Side-chain swaps in a nanobody against a MerR-type protein

The target was a bacterial HTH MerR-type domain-containing protein, where HTH stands for helix-turn-helix, and the sequence used may be just one domain of it. Its binding site was mostly helical, mixed charged and hydrophobic side chains, and took in a loop near the N terminus.

Target sequence: MALNKDKNLKLYFSISEVAQMFDVNESTLRFWEKEFDQIRPRKTGKGTRSYRQEDIDAIRLVYHLVKERGMTLAGARQKLKENPETTIRHEEIVNRLKQIKEELLAMKEAFEALEASK

Starting binder, a 121-residue nanobody (VHH): QVQLVETGGGSVQAGDSLTLSCAASERSFISMDVGWYRQVPGKEREPVAALWNVNDYTNYADSVEGRFTISRDNAKNTMYLRMSSLKPEDTAVYYCAAREWSLSGGSLRYWGQGTQVTVSS

Here is the predicted structure of the unmutated complex.
């Protein structure tokens, strides 16, 4: 449940900020916008793109498929087009396993530091 | 359930620095977007700083950019707000917040109880 979304003034991002966030070129983001319907930034009165939280979440999904899972853009687009709900659920499982691995590694490092201090 | 507890609030003079801490229980911050909000009595709660769980990207409200720094220590499961060059206008109750993000779109947001920061001229 989203709270205070109308009050989150810094949750709107420029294309340069999003490019920096994901460590990609602005041209890559413009291309992803054309290839993926889920990425729909608003254009301001001056024609610049404004990304909201929903747009960031959509970009995270595309980033995961292309950069982390190594799919081509065409492959990722096709997969989301044919079986979007199944694709997203499968990738959610993969992403959760990655998160658990990162948590376990952090715990292992903390435990090793404690033992070294004995 | 995630419980967030803010500490480090207090009374300081204009120009001073203060660091707020937010400790999480039962769940790790490692997979979350985190942030700080503040509220002045009689006004709506406003965002101050955010740290996104994608390359630890940070962004700030215009009124605090250059003066405040958000950071996170995953080993201690704690996030921080370092506030420098404090002004009387920064007087507020500061809340930490966390959002569990998922690829399927839904999200859960958790809030702390708040800590008072008072800046005297």
């Amino acid at each position: 449940m989203a709270l205070n979304k109308d009050k989150n003034l810094k949750l709107y991002f420029s294309i340069s900020e999003v490019a920096q966030m994901f460590d990609v070129n602005e041209s890559t983001l413009r291309f992803w916008e054309k290839e993926f319907d889920q990425i729909r930034p608003r254009k301001t009165g001056k024609g610049t793109r404004s990304y909201r939280q929903e747009d960031i979440d959509a970009i995270r999904l595309v980033y995961h498929l292309v950069k982390e899972r190594g799919m081509t853009l065409a492959g990722a687009r096709q997969k989301l087009k044919e079986n979007p709900e199944t694709t997203i659920r499968h990738e959610e499982i993969v992403n959760r396993l990655k998160q658990i691995k990162e948590e376990l590694l952090a715990m292992k490092e903390a435990f090793e530091a404690l033992e070294a201090s004995k | 359930q995630v419980q967030l507890v803010e500490t480090g609030g207090g009374s300081v003079q204009a120009g001073d620095s203060l660091t707020l801490s937010c400790a999480a229980s039962e769940r790790s911050f490692i997979s979350m977007d985190v942030g700080w909000y503040r509220q002045v009595p009689g006004k709506e709660r406003e965002p101050v700083a955010a740290l996104w769980n994608v390359n630890d990207y940070t962004n700030y409200a215009d009124s605090v950019e250059g003066r405040f720094t958000i950071s996170r220590d995953n080993a201690k499961n704690t996030m921080y707000l370092r506030m420098s060059s404090l002004k009387p206008e920064d007087t507020a109750v500061y809340y930490c917040a966390a959002r569990e993000w998922s690829l399927s779109g839904g999200s859960l947001r958790y809030w702390g109880q708040g800590t008072q920061v008072t800046v005297s001229s």

All structures and binding effects here were computed, and it would take experiments to confirm them. Residues are numbered sequentially along each chain, without an antibody numbering scheme. Each variant was made from, and compared with, the best design so far, called the current lead.

Here was the deal with p.Tyr57Ser: it was predicted to bind worse than the starting design. In the binder's CDR2 loop, Tyr57 had rested against target Gln20 and Met21. Serine still touched Met21 and hydrogen-bonded to its backbone, but lost Gln20. The new bond apparently could not replace the ring's broad surface.

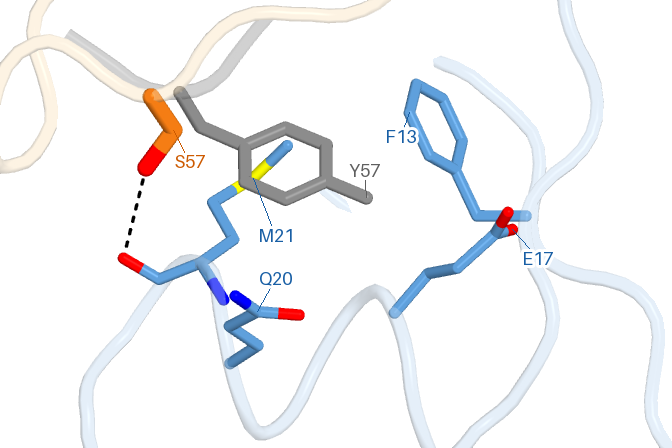
The p.Tyr57Ser swap, with the old side chain in gray, the new one in orange, and target Phe13, Glu17, Gln20 and Met21 in blue. Here and below, any dashes link polar atoms that lie close in one sampled model; some don't hold up in repeat predictions, and the text doesn't count them.

According to the prediction, p.Tyr57Asp bound far worse than the current lead. The variant could not be placed reliably on the target, so its contacts were unknown. A short, charged side chain was plausibly a poor substitute for a ring lying against target Met21.

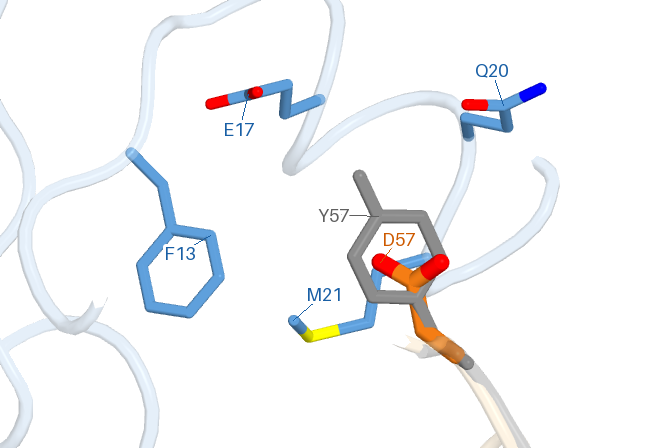
The p.Tyr57Asp variant laid onto the earlier design's pose, near target Glu17, Gln20 and Met21.

The binder bearing p.Arg109Thr was expected to stick about as well as the current lead. Its CDR3 arginine had only grazed target Asn8 and Gln53. Threonine made a hydrogen bond to Asn8, perhaps gaining little because such bonds replace ones already made with water.

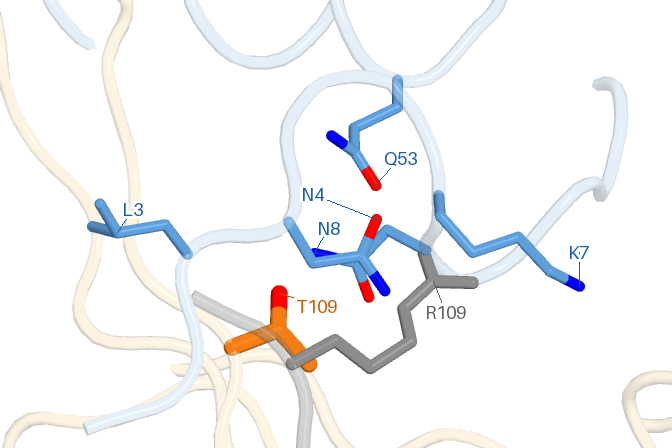
The p.Arg109Thr swap beside target Lys7, Asn8 and Gln53.

The p.Tyr57Leu variant was flagged in the prediction as far looser than the current lead. No dependable bound arrangement emerged to explain this, though the result suggested that hydrophobicity alone could not reproduce tyrosine's fit against target Gln20 and Met21.

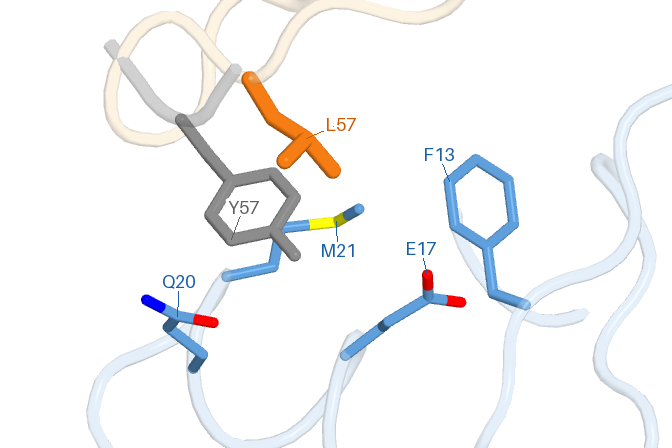
The p.Tyr57Leu swap with target Phe13, Gln20 and Met21.

In comparison to the current lead, the binder carrying p.Asp33Ser showed a loss of computed affinity. Binder Asp33, in CDR1, had formed a salt bridge with target Arg60. Serine found no lasting partner and the binder shifted, suggesting that the charge pair helped position it.

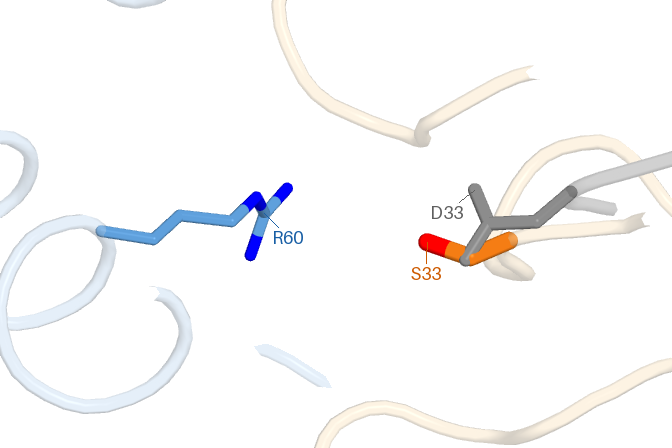
The p.Asp33Ser swap and target Arg60.

Versus the current lead, p.Asn59Ser was modelled as a roughly equal binder. The CDR2 asparagine had brushed target Lys10 and Phe13, and serine brushed only Phe13, so there was seemingly little to lose.

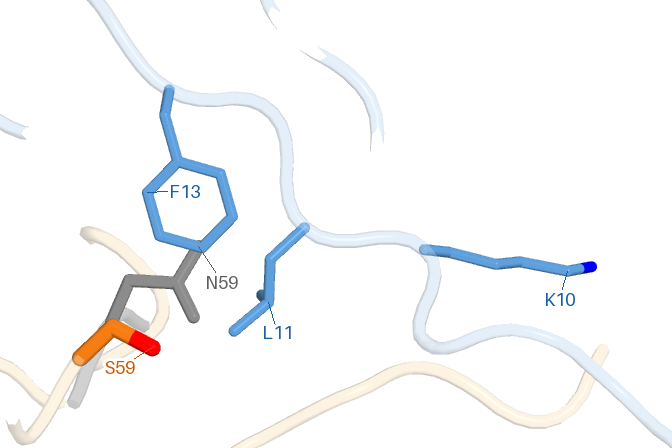
The p.Asn59Ser swap near target Lys10, Leu11 and Phe13.

The story with p.Asp33Glu was weaker predicted binding. Glutamate kept the salt bridge to target Arg60, but the binder moved and its Val54 lost contact with target Met21. Taken with the serine result, this suggested that the position needed both a negative charge and aspartate's shorter reach.

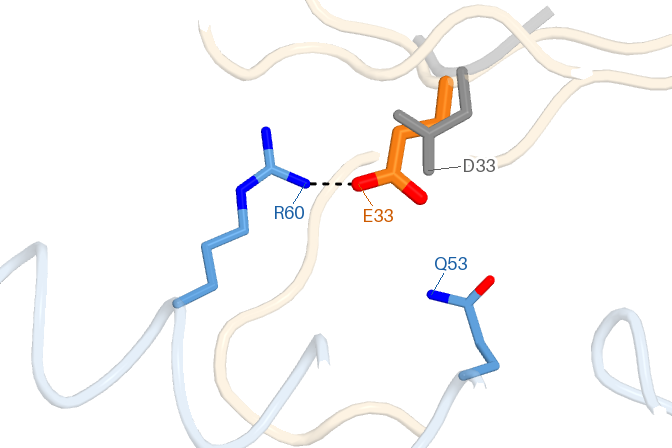
The p.Asp33Glu swap with target Gln53 and Arg60.

According to the prediction, p.Asn55Met bound worse than the current lead. Binder Asn55, in CDR2, had hydrogen-bonded to the backbone of target Met21. Methionine lacked the amide for that bond and leaned on target Phe22 instead, apparently an unfavorable trade.

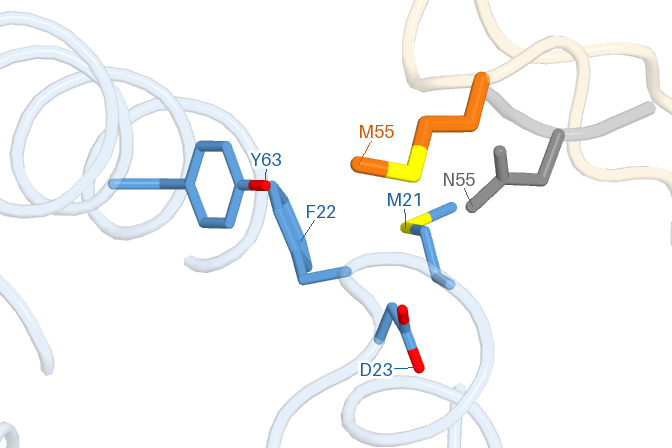
The p.Asn55Met swap beside target Met21, Phe22 and Asp23.

The binder bearing p.Ser104Val was predicted to hold on about as well as the current lead. This CDR3 serine had lightly touched target Ile88 and Glu92. Valine settled against Ile88, but the backbone of binder Leu103 lost its hydrogen bond to target Glu92, and the effects may have cancelled.

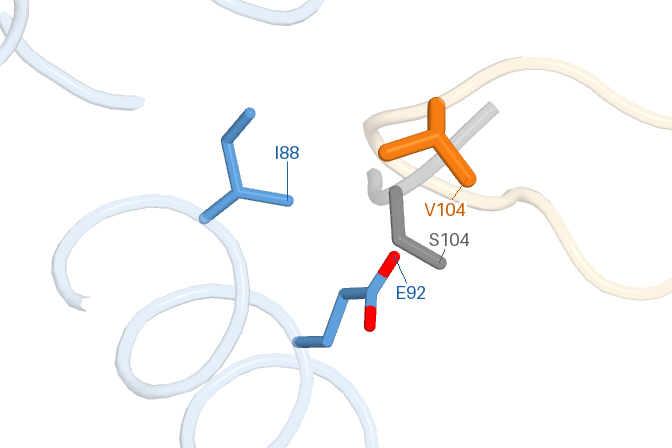
The p.Ser104Val swap with target Ile88 and Glu92.

The prediction flagged p.Tyr57Met as looser than the current lead. Methionine retained target Met21 and exchanged Gln20 for Glu17. Although binder Pro47 and Asn59 also picked up target Leu11, a flexible chain seemed to serve less well than tyrosine's rigid ring.

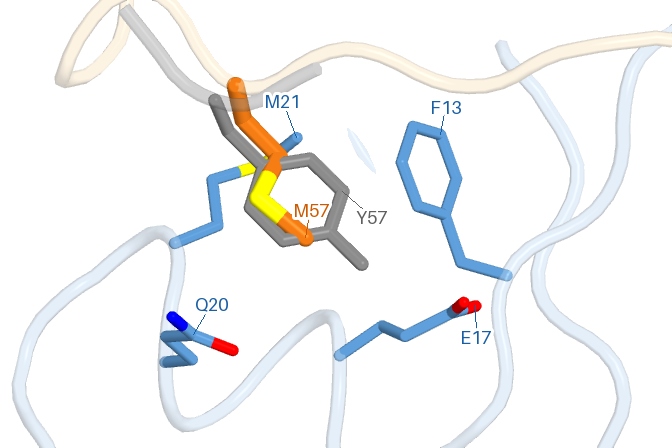
The p.Tyr57Met swap near target Glu17, Gln20 and Met21.

Compared with the current lead, the binder carrying p.Arg99Leu lost predicted affinity. Binder Arg99, in CDR3, had lain against target Gln53 and formed a salt bridge with target Asp57, while sitting near the positive Arg60. Leucine kept only the Gln53 contact, so the bridge was probably worth more than relief from the repulsion.

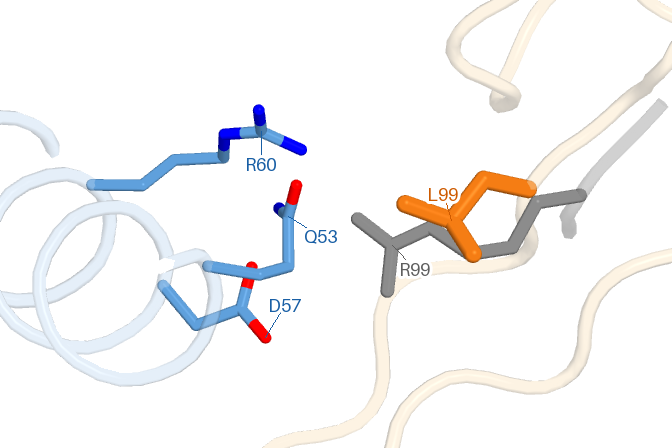
The p.Arg99Leu swap with target Gln53, Asp57 and Arg60.

Versus the current lead, p.Arg109Phe was predicted to be the stronger binder, and it was carried forward. Where arginine had skimmed target Asn8 and Gln53, phenylalanine lay against Lys7 and Leu9 in the target's N-terminal loop. Its ring likely covered nonpolar surface that threonine had been too small to reach. The salt bridge from binder framework Glu44 to target Lys7 disappeared, as it had in several variants predicted to be weaker, so that loss alone was a poor guide to the outcome.

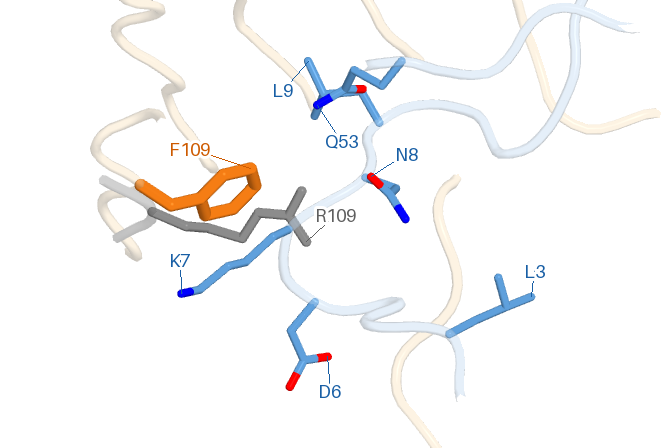
The p.Arg109Phe swap beside target Lys7, Asn8, Leu9 and Gln53.

With p.Asn53Thr, the upshot was better predicted binding, and this variant became the current lead. The CDR2 asparagine had scarcely reached target Arg60, whereas threonine hydrogen-bonded to it. Its hydroxyl may have helped secure an arginine already paired with binder Asp33.

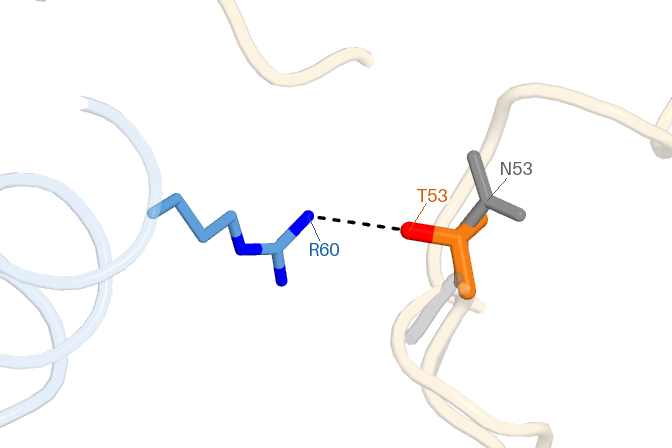
The p.Asn53Thr swap and target Arg60.

According to the prediction, p.Ile30Lys + p.Trp52Ile + p.Thr53Ala bound far worse than the current lead. In CDR1, Ile30 had rested on target Glu102, which lysine only grazed. In CDR2, Trp52 had spanned target Leu9, Phe13, Met21 and Gln53, while isoleucine reached only Met21. Alanine gave up threonine's hydrogen bond to target Arg60. The binder also shifted, losing CDR1 contacts with target Gln99 and Glu103. Removing the large tryptophan ring was plausibly costly, but no single swap could be blamed.

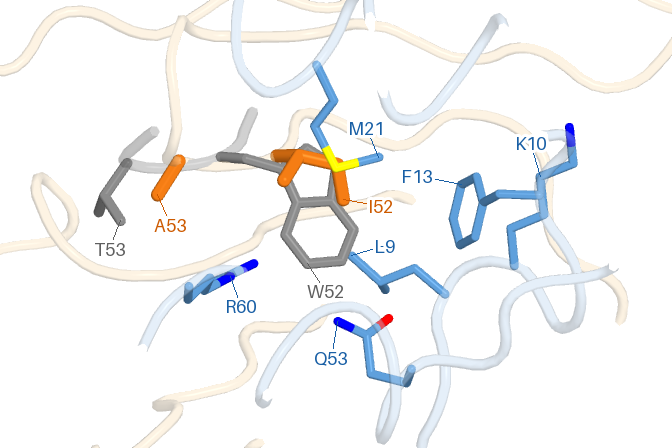
The p.Trp52Ile + p.Thr53Ala swaps with target Leu9, Phe13, Met21, Gln53 and Arg60.

The binder bearing p.Ser28Lys + p.Leu103Phe + p.Ser104Arg was predicted to stick far better than the current lead, and all three swaps were kept. In CDR3, Leu103 had contacted target Leu61, Glu91 and Glu92. Phenylalanine retained these and extended to Arg60, His64 and Asn95. Binder Ser104 had by now been hydrogen-bonding to target Glu92, and arginine preserved the backbone bond while forming salt bridges with Glu85 and Glu92, despite the nearby target Arg89.

In CDR1, Ser28 had rested on target Glu103, whereas lysine only skimmed it and Arg96. However, binder Arg27 left the like-charged target Arg96 for Glu103 and Met107, and binder Ser31 gained a hydrogen bond to that same glutamate. Broader aromatic contact and better charge matching were both plausible causes, but their shares could not be separated.

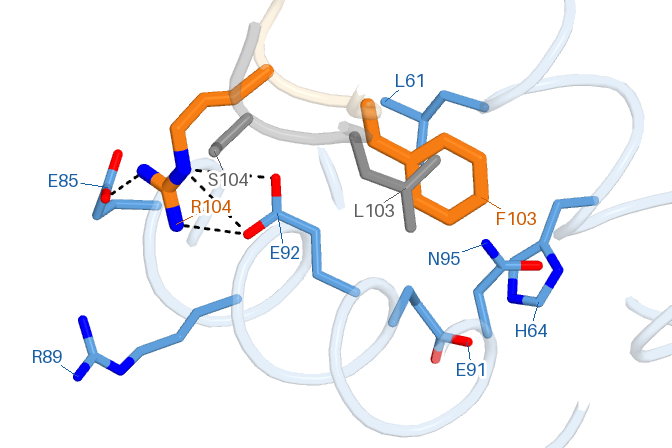
The p.Leu103Phe + p.Ser104Arg swaps with target Leu61, His64, Glu85, Arg89 and Glu92.

The p.Tyr57Arg variant was flagged by the prediction as looser than this new lead. Arginine kept tyrosine's contacts with target Gln20 and Met21, adding a hydrogen bond to the Gln20 backbone and a salt bridge to Asp23. Elsewhere, binder Ser31, Tyr37 and Ala50 lost interactions with target Glu103, Asn8 and Leu9, respectively. Those losses, or the cost of immobilizing a long side chain, may have outweighed the new bonds.

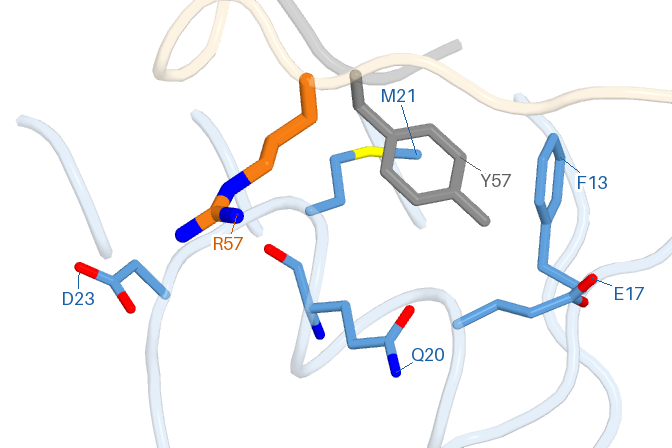
The p.Tyr57Arg swap near target Gln20, Met21 and Asp23.

In comparison to the current lead, the binder carrying p.Ala50His showed essentially no change in computed affinity. The CDR2 alanine had touched target Leu9, and histidine met Leu11 instead. That contact may have offset the loss of binder Tyr37's hydrogen bond to the target Asn8 backbone and binder Asn59's contact with target Lys10.

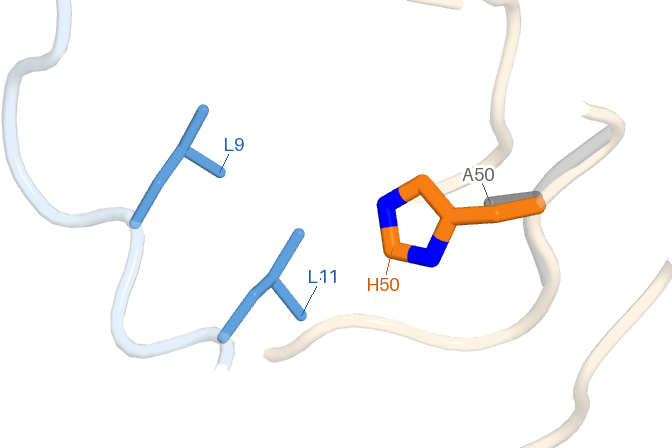
The p.Ala50His swap with target Leu9 and Leu11.

Versus the current lead, p.Gly35Pro + p.Val54Leu + p.Ser107Phe was modelled as a far weaker binder. In CDR1, proline pressed on target Leu9, which glycine had hardly reached. In CDR2, Val54 had nestled among target Met21, Phe22 and Arg60, but leucine kept only Phe22. In CDR3, phenylalanine brushed target Asn4, Asp6 and Asp57, where serine had had no stable partner. A poorer fit for leucine or backbone strain from proline could have contributed, though neither swap was tried alone.

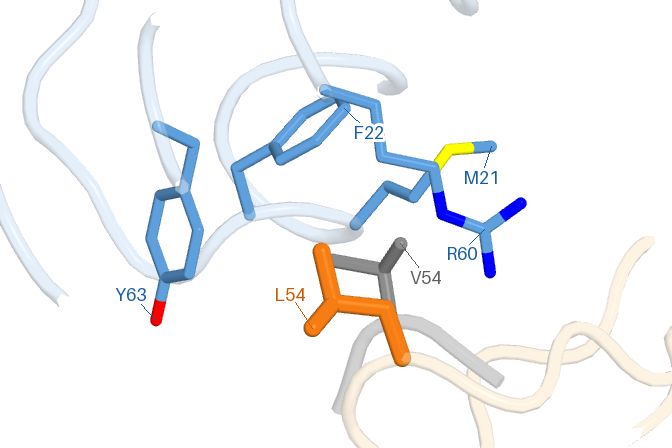
The p.Val54Leu swap beside target Met21, Phe22, Arg60 and Tyr63.

The deal with p.Tyr57Leu + p.Gly106Pro + p.Ser107Asn was far worse predicted binding than the current lead. Leucine still met target Gln20 and Met21, but binder Asn55 lost its hydrogen bond to the Met21 backbone. In CDR3, proline lost glycine's faint contact with target Asp57, while asparagine gained a hydrogen bond to that residue. The earlier result for p.Tyr57Leu alone made it a likely contributor, without clearing the other swaps.

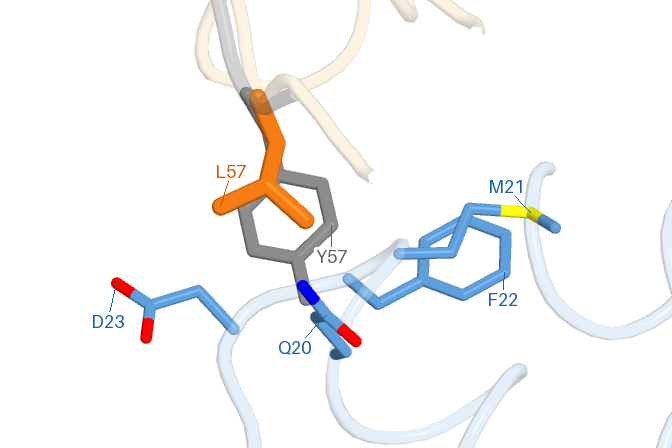
The p.Tyr57Leu swap, with the old binder laid onto the new pose, near target Gln20, Met21, Phe22 and Asp23.

The best design overall carried p.Ser28Lys + p.Asn53Thr + p.Leu103Phe + p.Ser104Arg + p.Arg109Phe. It was predicted to bind far better than the starting nanobody, and its interface was modelled with confidence.

Final sequence: QVQLVETGGGSVQAGDSLTLSCAASERKFISMDVGWYRQVPGKEREPVAALWTVNDYTNYADSVEGRFTISRDNAKNTMYLRMSSLKPEDTAVYYCAAREWSFRGGSLFYWGQGTQVTVSS

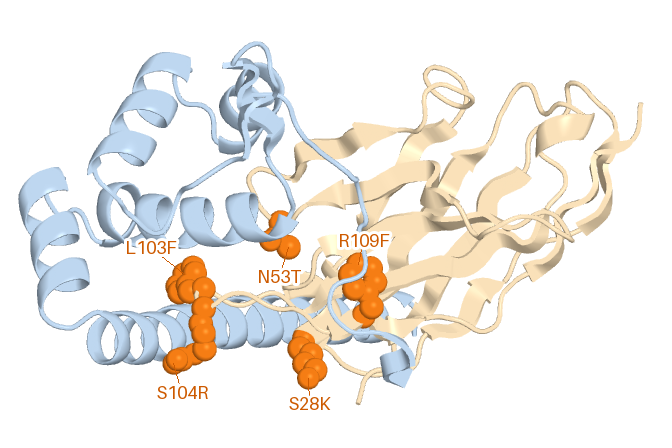
The whole final complex, with the target in pale blue, the binder in pale orange, and side chains that differ from the start as orange spheres.

Against this target, the predictions favored a binder that kept its CDR2 fitted around target Met21, with a broad Trp52, a compact Val54, a hydrogen-bonding Asn55 and an aromatic Tyr57. The evidence was strongest for Tyr57, where every replacement fared worse, while Trp52 and Val54 were changed only alongside other residues. Target Arg60 was best served by the binder's short, acidic Asp33 and hydrogen-bonding Thr53, and target Asp57 by the binder's positive Arg99.

The predictions also favored an aromatic ring at binder position 109, against the target's N-terminal loop. They strongly favored binder Phe103 near target Leu61 and His64 together with binder Arg104 facing target Glu85 and Glu92, a pair tested only in company with binder Lys28. Binder positions 50 and 59 tolerated the swaps tried. The changes to avoid were giving up the CDR2 rings, lengthening or neutralizing Asp33, and trading the polar bonds of Asn55 or Arg99 for hydrophobic contact alone.